Interviewer: The target is an acyl carrier protein from Micromonosporaceae, with this sequence: MNRPDVTAYLQRVITERLGRPVGMGDTLLDQTGFDSLAIVAVIDRVETDLGLEMDPDLLVPETFTDLGTLTEAVCRSDSRGTT

The starting nanobody, numbered sequentially along its chain, is: EVQLVESGGGLVQPGGSLRLSCAASGVTGRVLKSGWFRQAPGKGREFVATHSLLTSSGRTNYADSVKGRFTISRDNAGNSVYLQMNSLRAEDTAVYYCLFLILIGPSILGLGLYWGQGTQVTVSS

Here is the predicted structure of the unmutated complex.
């Protein structure tokens, strides 16, 4: 997937999880409901839906700051996990 | 404190087998992933295999270069991860590091990545 497709995908996943829309300017860690359980669910869904292995070095709190940082981590992991 | 103890490395001929073990102690949170990376001389650290505990059944993933030859597994009772390495080749020569991704507490701030000390695997005729 290219970067805009990854961003749109992550936006949908997180919107579904939180029950409200999130945008590029939102700090995800400030959102009510975006706790450790939500983050585990997002990682699981990304890896399952995209068929990739997230780079464990990128599974740090900073990665979940916003849609941009999360998109970058997924894109970097996707380039390493292609079949 | 989380501590990882690796074992099982050594010198082996091409075509041989080794089994790496990594035991985690001091785990007080939820293990999200465990696995193995390796670093060959003069190269960066590369992904080998992971066992993800994000799903109820667990999910394994392998680097293309090791698929069909290496098998990751874990101890059902403990926090140990294993790498069975078969049909070893010279290109598998590296220091192998185990890793655990552990979440302690309700906040993402409790997310930590823990690495072992590394164990040398040398495949040479």

All structures and outcomes here are computed predictions rather than measurements.

What happens with the binder mutation Leu109Phe?

Designer: Leu109, in CDR3, rests against the target's Pro61. Predicted affinity is essentially unchanged, so the starting sequence remains the working design. The ring reaches only that same proline, and binder Leu111 loses contact with target Val60.

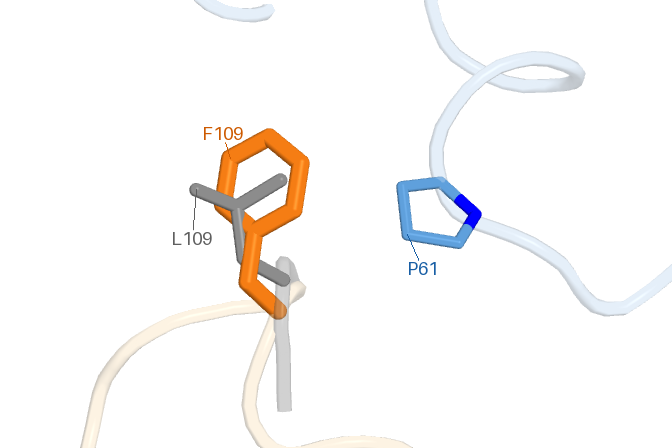
Leu109Phe beside target Pro61, with the old side chain gray, the new one orange and target residues blue. The close-ups each come from a single predicted structure, whose polar contacts are dashed; some don't hold up in repeat predictions, and the text doesn't count them.

Interviewer: What about Leu113Val, further along CDR3?

Designer: Leu113 touches the target's Pro56 and Asp57. Predicted affinity increases, and this becomes the working design. Valine keeps only Pro56, which binder Trp115 now also touches, while binder Lys33 leaves target Leu59. The shorter side chain may let the tryptophan settle against the proline.

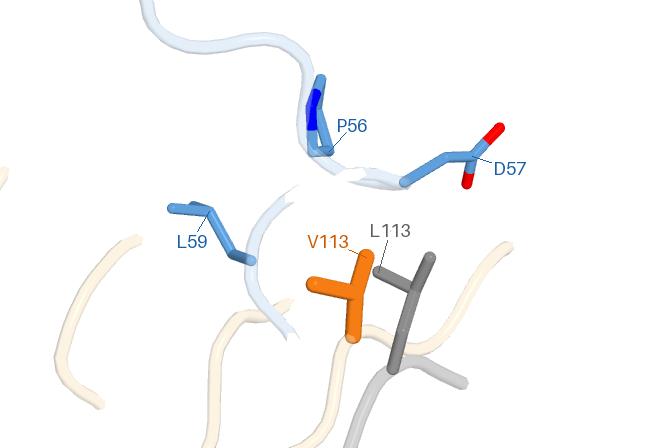
Leu113Val with target Pro56, Asp57 and Leu59.

Interviewer: How does Lys33Tyr/Val113Ile fare?

Designer: Lys33, in CDR1, forms salt bridges with target Glu47 and Glu53, and Val113 sits on target Pro56. The candidate is a far poorer predicted binder and is dropped. It has no reliable modelled placement on the target. Losing a positive charge between two glutamates is a plausible cause, though the two mutations aren't separated here.

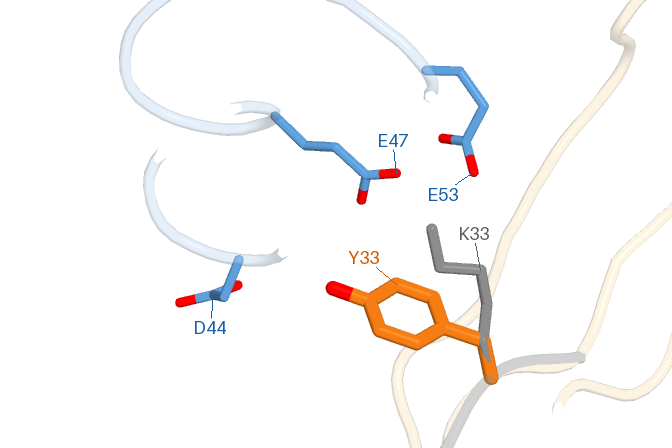
Lys33Tyr laid onto the earlier design's pose, with target Asp44, Glu47 and Glu53.

Interviewer: And Ile108Asp/Leu109Phe?

Designer: In CDR3, Ile108 lies against the target's Leu29, Ile39 and Pro61, and Leu109 against Pro61 alone. The pair comes out ahead in the prediction and is carried forward. Phe109 now nestles among target Ile39, Leu59, Val60, Pro61 and Phe64, while Asp108 and binder Gly105 gain backbone hydrogen bonds to target Ser36. Phenylalanine alone made no difference earlier, so a polar residue at 108 may free this hydrophobic patch for the ring.

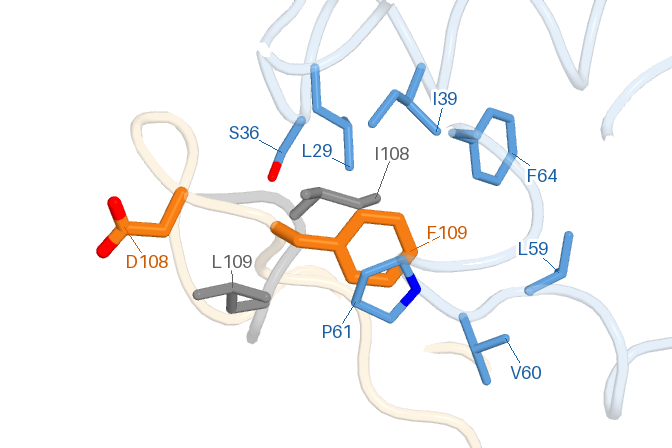
Ile108Asp/Leu109Phe with target Leu29, Ser36, Ile39, Leu59, Val60, Pro61 and Phe64.

Interviewer: What does Arg30Lys/Lys33Thr do in CDR1?

Designer: Arg30 has no persistent target contact, whereas Lys33 pairs with the target's Glu47 and Glu53. Predicted affinity decreases sharply, and the working design stands. No dependable complex emerges. Threonine is short and neutral, so lost salt bridges are again the suspect, and a lysine at 30 apparently cannot stand in.

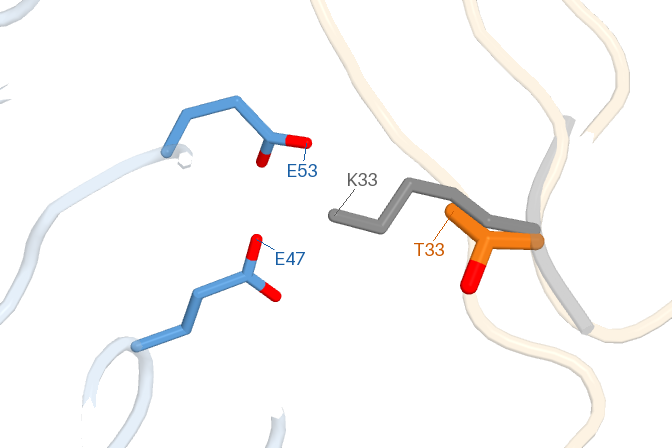
Lys33Thr laid onto the earlier design's pose, with target Glu47 and Glu53.

Interviewer: What comes of Thr50Val/Gly110Val?

Designer: Thr50, in CDR2, touches and hydrogen-bonds to target Glu53, and Gly110, in CDR3, has a backbone hydrogen bond to target Ser36. The calculation disfavors this candidate, so it is set aside. Val50 still touches the glutamate but has no hydroxyl to bond with it. Val110 keeps its bond, yet binder Gly105 and Pro106 lose theirs to Ser36. Either mutation could be responsible.

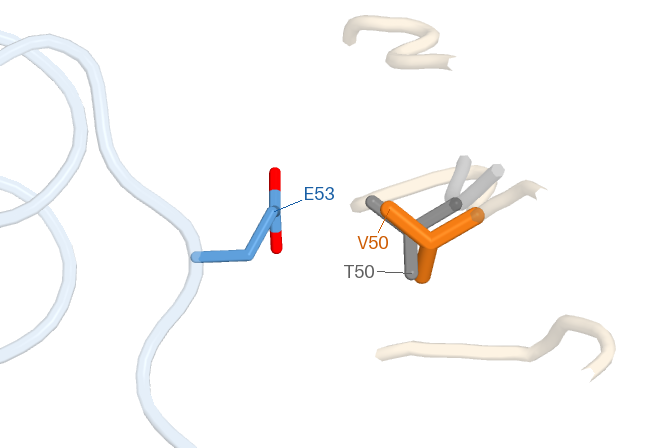
Thr50Val beside target Glu53.

Interviewer: And Pro106Gly/Phe109Ala, both in CDR3?

Designer: Pro106 bonds backbone to backbone with target Ser36 and leans on target Leu37, while Phe109 fills the hydrophobic patch. This is expected to be a much weaker binder and is not kept. Gly106 has no lasting contact, Ala109 only grazes Ser36, and binder Gly105 and Asp108 lose their bonds to that serine. Emptying the patch probably costs a lot, though a looser loop might contribute.

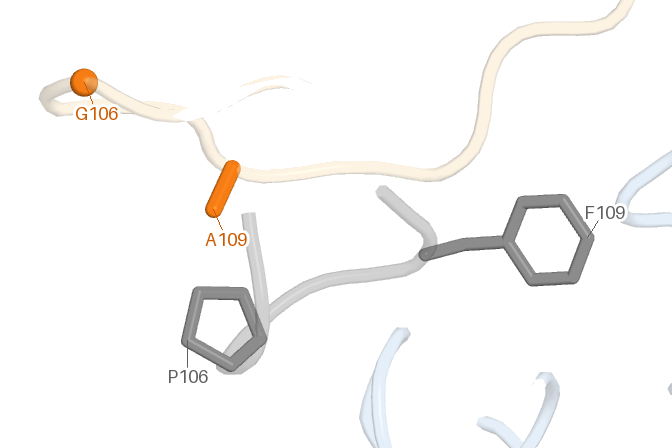
Pro106Gly/Phe109Ala, with the old binder laid onto the new pose and no target residue close enough to draw.

Interviewer: Where does Leu54Val/Asp108Asn land?

Designer: Leu54, in CDR2, lies along the target helix at Val40, Ile43 and Asp44, and Asp108 has a backbone hydrogen bond to target Ser36. The prediction is about level, so the working design stays. Val54 gives up Ile43 and Asn108 keeps the bond. Binder Pro106 loses its contacts, while Leu103 and Leu111 gain some nearby. The negative charge at 108 seems dispensable.

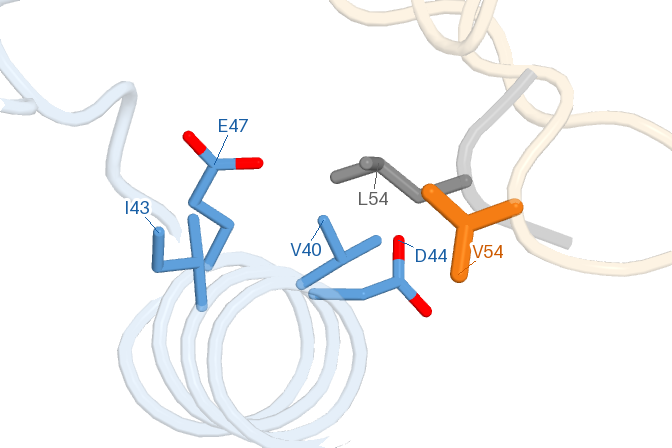
Leu54Val with target Val40, Ile43, Asp44 and Glu47.

Interviewer: What about Lys33Leu by itself?

Designer: Lys33 bridges the target's Glu47 and Glu53 and also lies against the latter. The candidate comes out far behind in the prediction and is discarded. Its position on the target is uncertain, so no new contacts can be described. This isolates position 33: leucine offers hydrocarbon without charge, suggesting that the acidic pair needs a positive partner.

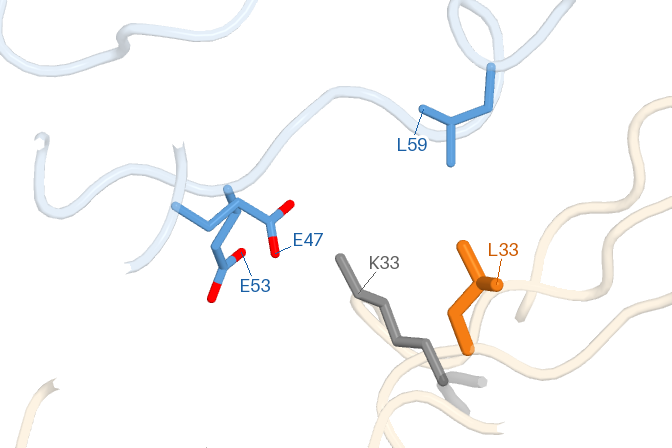
Lys33Leu with target Glu47, Glu53 and Leu59.

Interviewer: How does Leu53Ser/Gly58Pro do?

Designer: Neither CDR2 residue makes sustained contact with the target. The candidate is a better predicted binder and becomes the working design. Ser53 and Pro58 make none either. Elsewhere, binder Arg45 gains a salt bridge to target Asp57, and binder Lys33 loses its packing against target Glu53 but keeps its salt bridges. The contacts don't clearly explain the gain, which might come from a change in loop shape.

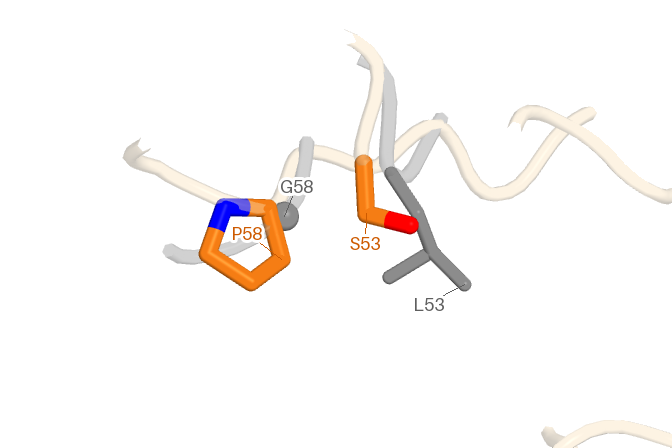
Leu53Ser/Gly58Pro, with no target residue close enough to draw.

Interviewer: And Thr55Ser in the same loop?

Designer: Thr55 rests on target Asp44. Predicted affinity hardly moves, and threonine stays. Serine, a methyl group smaller, only brushes the aspartate, so that contact seems to contribute little.

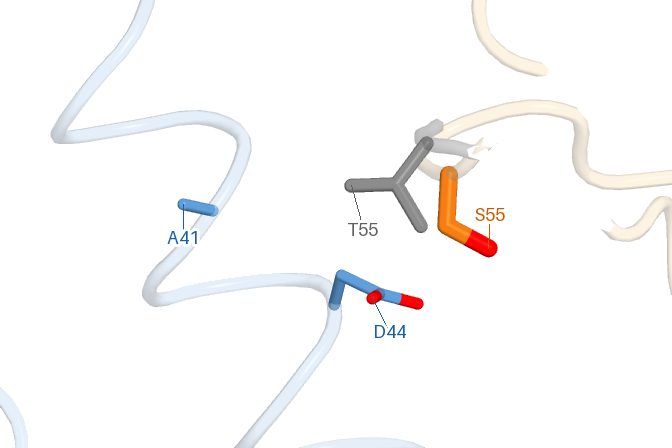
Thr55Ser with target Ala41 and Asp44.

Interviewer: What happens with Phe109Ile/Gly110Ile?

Designer: Phe109 contacts the target's Ile39, Leu59, Val60, Pro61 and Phe64, and Gly110 bonds to its Ser36. Predicted affinity decreases, so neither mutation is kept. Ile109 leaves the patch and makes a backbone hydrogen bond to Ser36, which Ile110 scarcely reaches. A branched side chain may not replace the flat ring, or bulk at 110 may distort the loop.

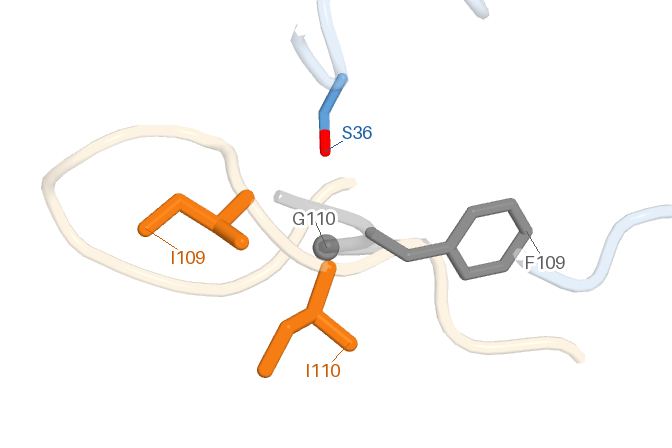
Phe109Ile/Gly110Ile near target Ser36, with the old binder laid onto the new pose.

Interviewer: How about Thr55Ser/Pro106Gly?

Designer: Thr55 touches the target's Asp44, and Pro106 its Ser36 and Leu37. The calculation has no real preference, and the working design is unchanged. Ser55 skims Asp44, Gly106 has no steady partner, and binder Gly105 and Gly110 lose their bonds to Ser36. That tolerance points toward Phe109Ala as the main problem in Pro106Gly/Phe109Ala.

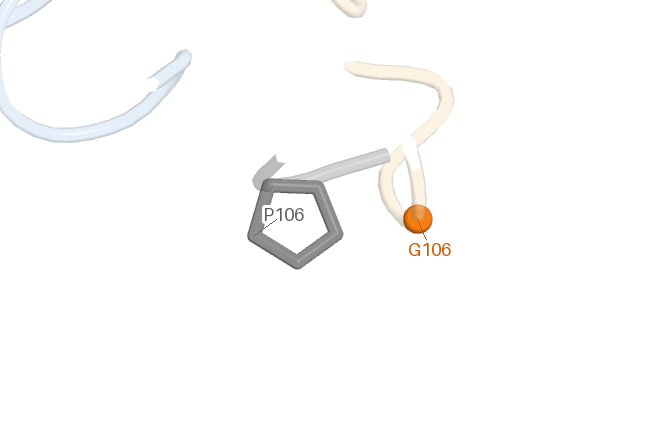
Pro106Gly, with the old binder laid onto the new pose and no target residue near enough to show.

Interviewer: What does Ser107Leu do?

Designer: Ser107, in CDR3, has a backbone hydrogen bond to target Ser36. The candidate is expected to bind about as well and is not adopted. Leucine loses the bond and makes only glancing contact with that serine, so this one bond appears expendable.

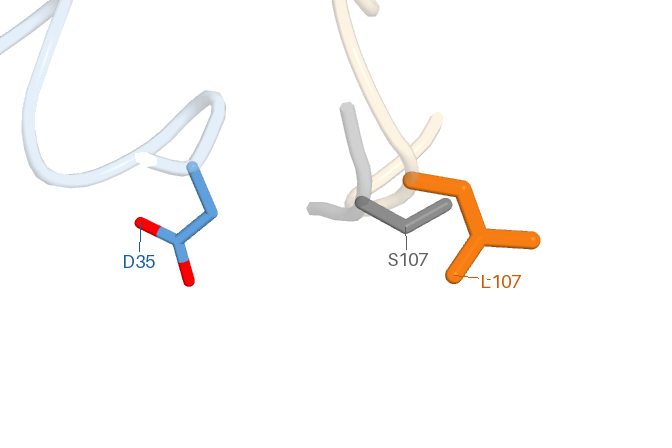
Ser107Leu beside target Asp35.

Interviewer: And Val31Ile/Pro106Gly?

Designer: Val31, in CDR1, has no regular target contact, while Pro106 meets the target's Ser36 and Leu37. The prediction is roughly a tie, leaving the working design in place. Neither new residue holds a contact, which again suggests that the proline is not essential.

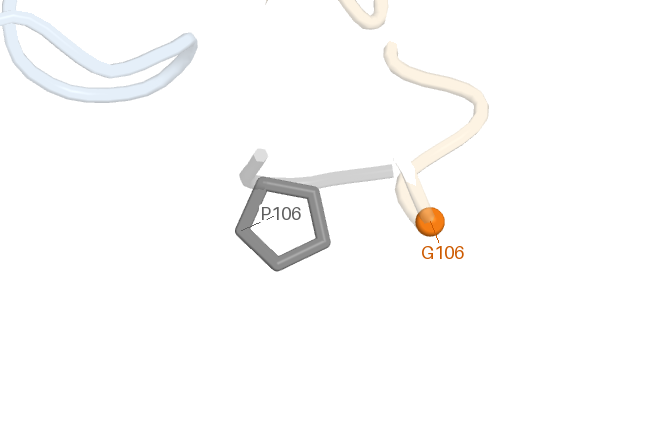
Pro106Gly in this candidate, with the old binder laid onto the new pose and no target residue in drawing range.

Interviewer: How does Thr55Ser/Val113Gly compare?

Designer: Thr55 lies against the target's Asp44 and Val113 against its Pro56. This one comes out behind in the prediction and is dropped. Ser55 just brushes Asp44, and Gly113 loses the proline. Among other shifts, binder Arg45 loses target Asp57 and binder Phe109 loses target Leu59. Since Thr55Ser alone is neutral, removing the valine side chain is the likely cause.

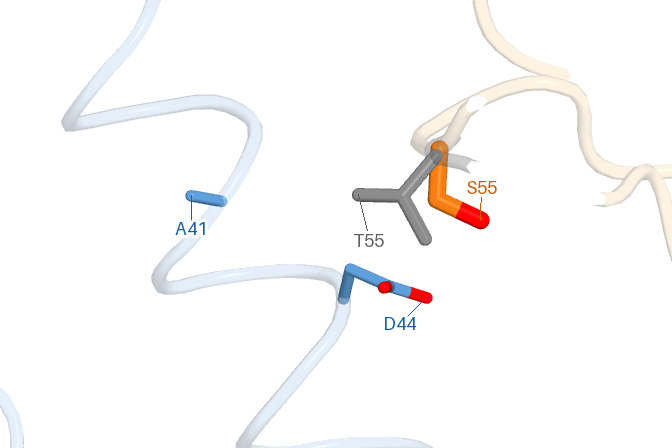
Thr55Ser in this candidate, with target Ala41 and Asp44.

Interviewer: What about Leu54Tyr/Ser107Lys?

Designer: Leu54 touches the target's Val40, Ile43 and Asp44, and Ser107 bonds to its Ser36. Predicted affinity stays about the same, so neither is carried forward. Both new residues keep those contacts, and Tyr54 adds packing and a hydrogen bond with target Glu47. Binder Ser56 now bonds to Asp44 as binder Thr55 leaves it. The added polar bonds may merely replace bonds to water.

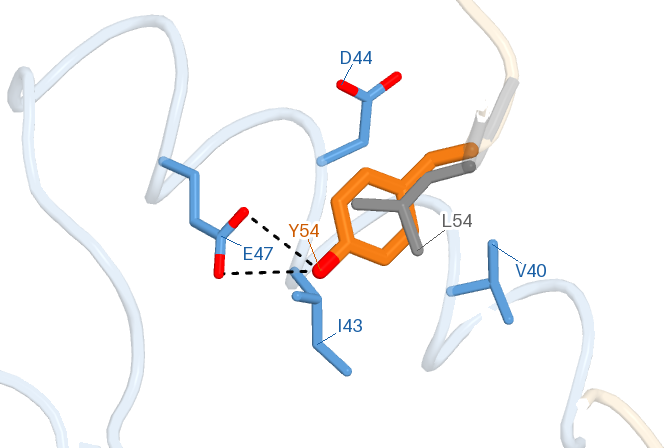
Leu54Tyr with target Val40, Ile43, Asp44 and Glu47.

Interviewer: Which design is best overall?

Designer: The one carrying Leu53Ser/Gly58Pro/Ile108Asp/Leu109Phe/Leu113Val. It is a far better predicted binder than the start, with a confidently modelled interface. Its sequence is: EVQLVESGGGLVQPGGSLRLSCAASGVTGRVLKSGWFRQAPGKGREFVATHSSLTSSPRTNYADSVKGRFTISRDNAGNSVYLQMNSLRAEDTAVYYCLFLILIGPSDFGLGVYWGQGTQVTVSS

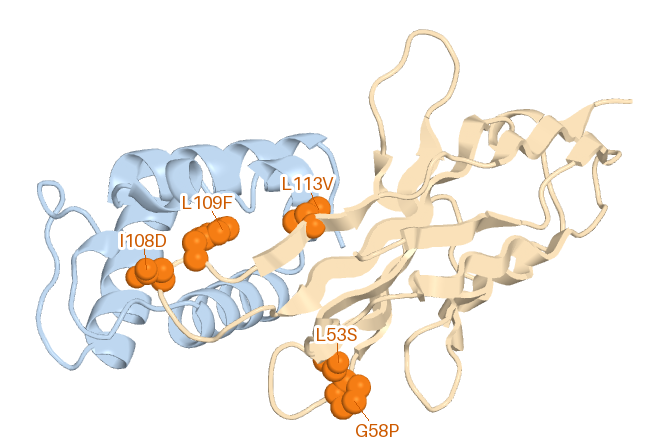
The whole final complex, with the target pale blue, the binder pale orange and side chains that differ from the start as orange spheres.

Interviewer: So what does this target want from a binder?

Designer: The predictions favor two anchors: a positive lysine at binder position 33, between target Glu47 and Glu53, and a phenylalanine at 109, in the target patch of Ile39, Leu59, Val60, Pro61 and Phe64. The ring pays off alongside a polar residue at 108, either aspartate or asparagine. At 113, valine suits target Pro56 better than leucine or, apparently, glycine.

Around these, the favored design keeps Thr50 bonded to target Glu53, Arg45 paired with target Asp57, and CDR3 backbone bonds to target Ser36. It also carries Ser53 and Pro58, which are favored as a pair without steady contacts of their own. Binder positions 31, 54, 55, 106 and 107 tolerate the substitutions seen when the anchors are intact.

The predictions argue against neutral replacements for Lys33 and, with less certainty because those mutations come in pairs, against removing the ring at 109, losing the hydroxyl at 50 or adding bulk at 110.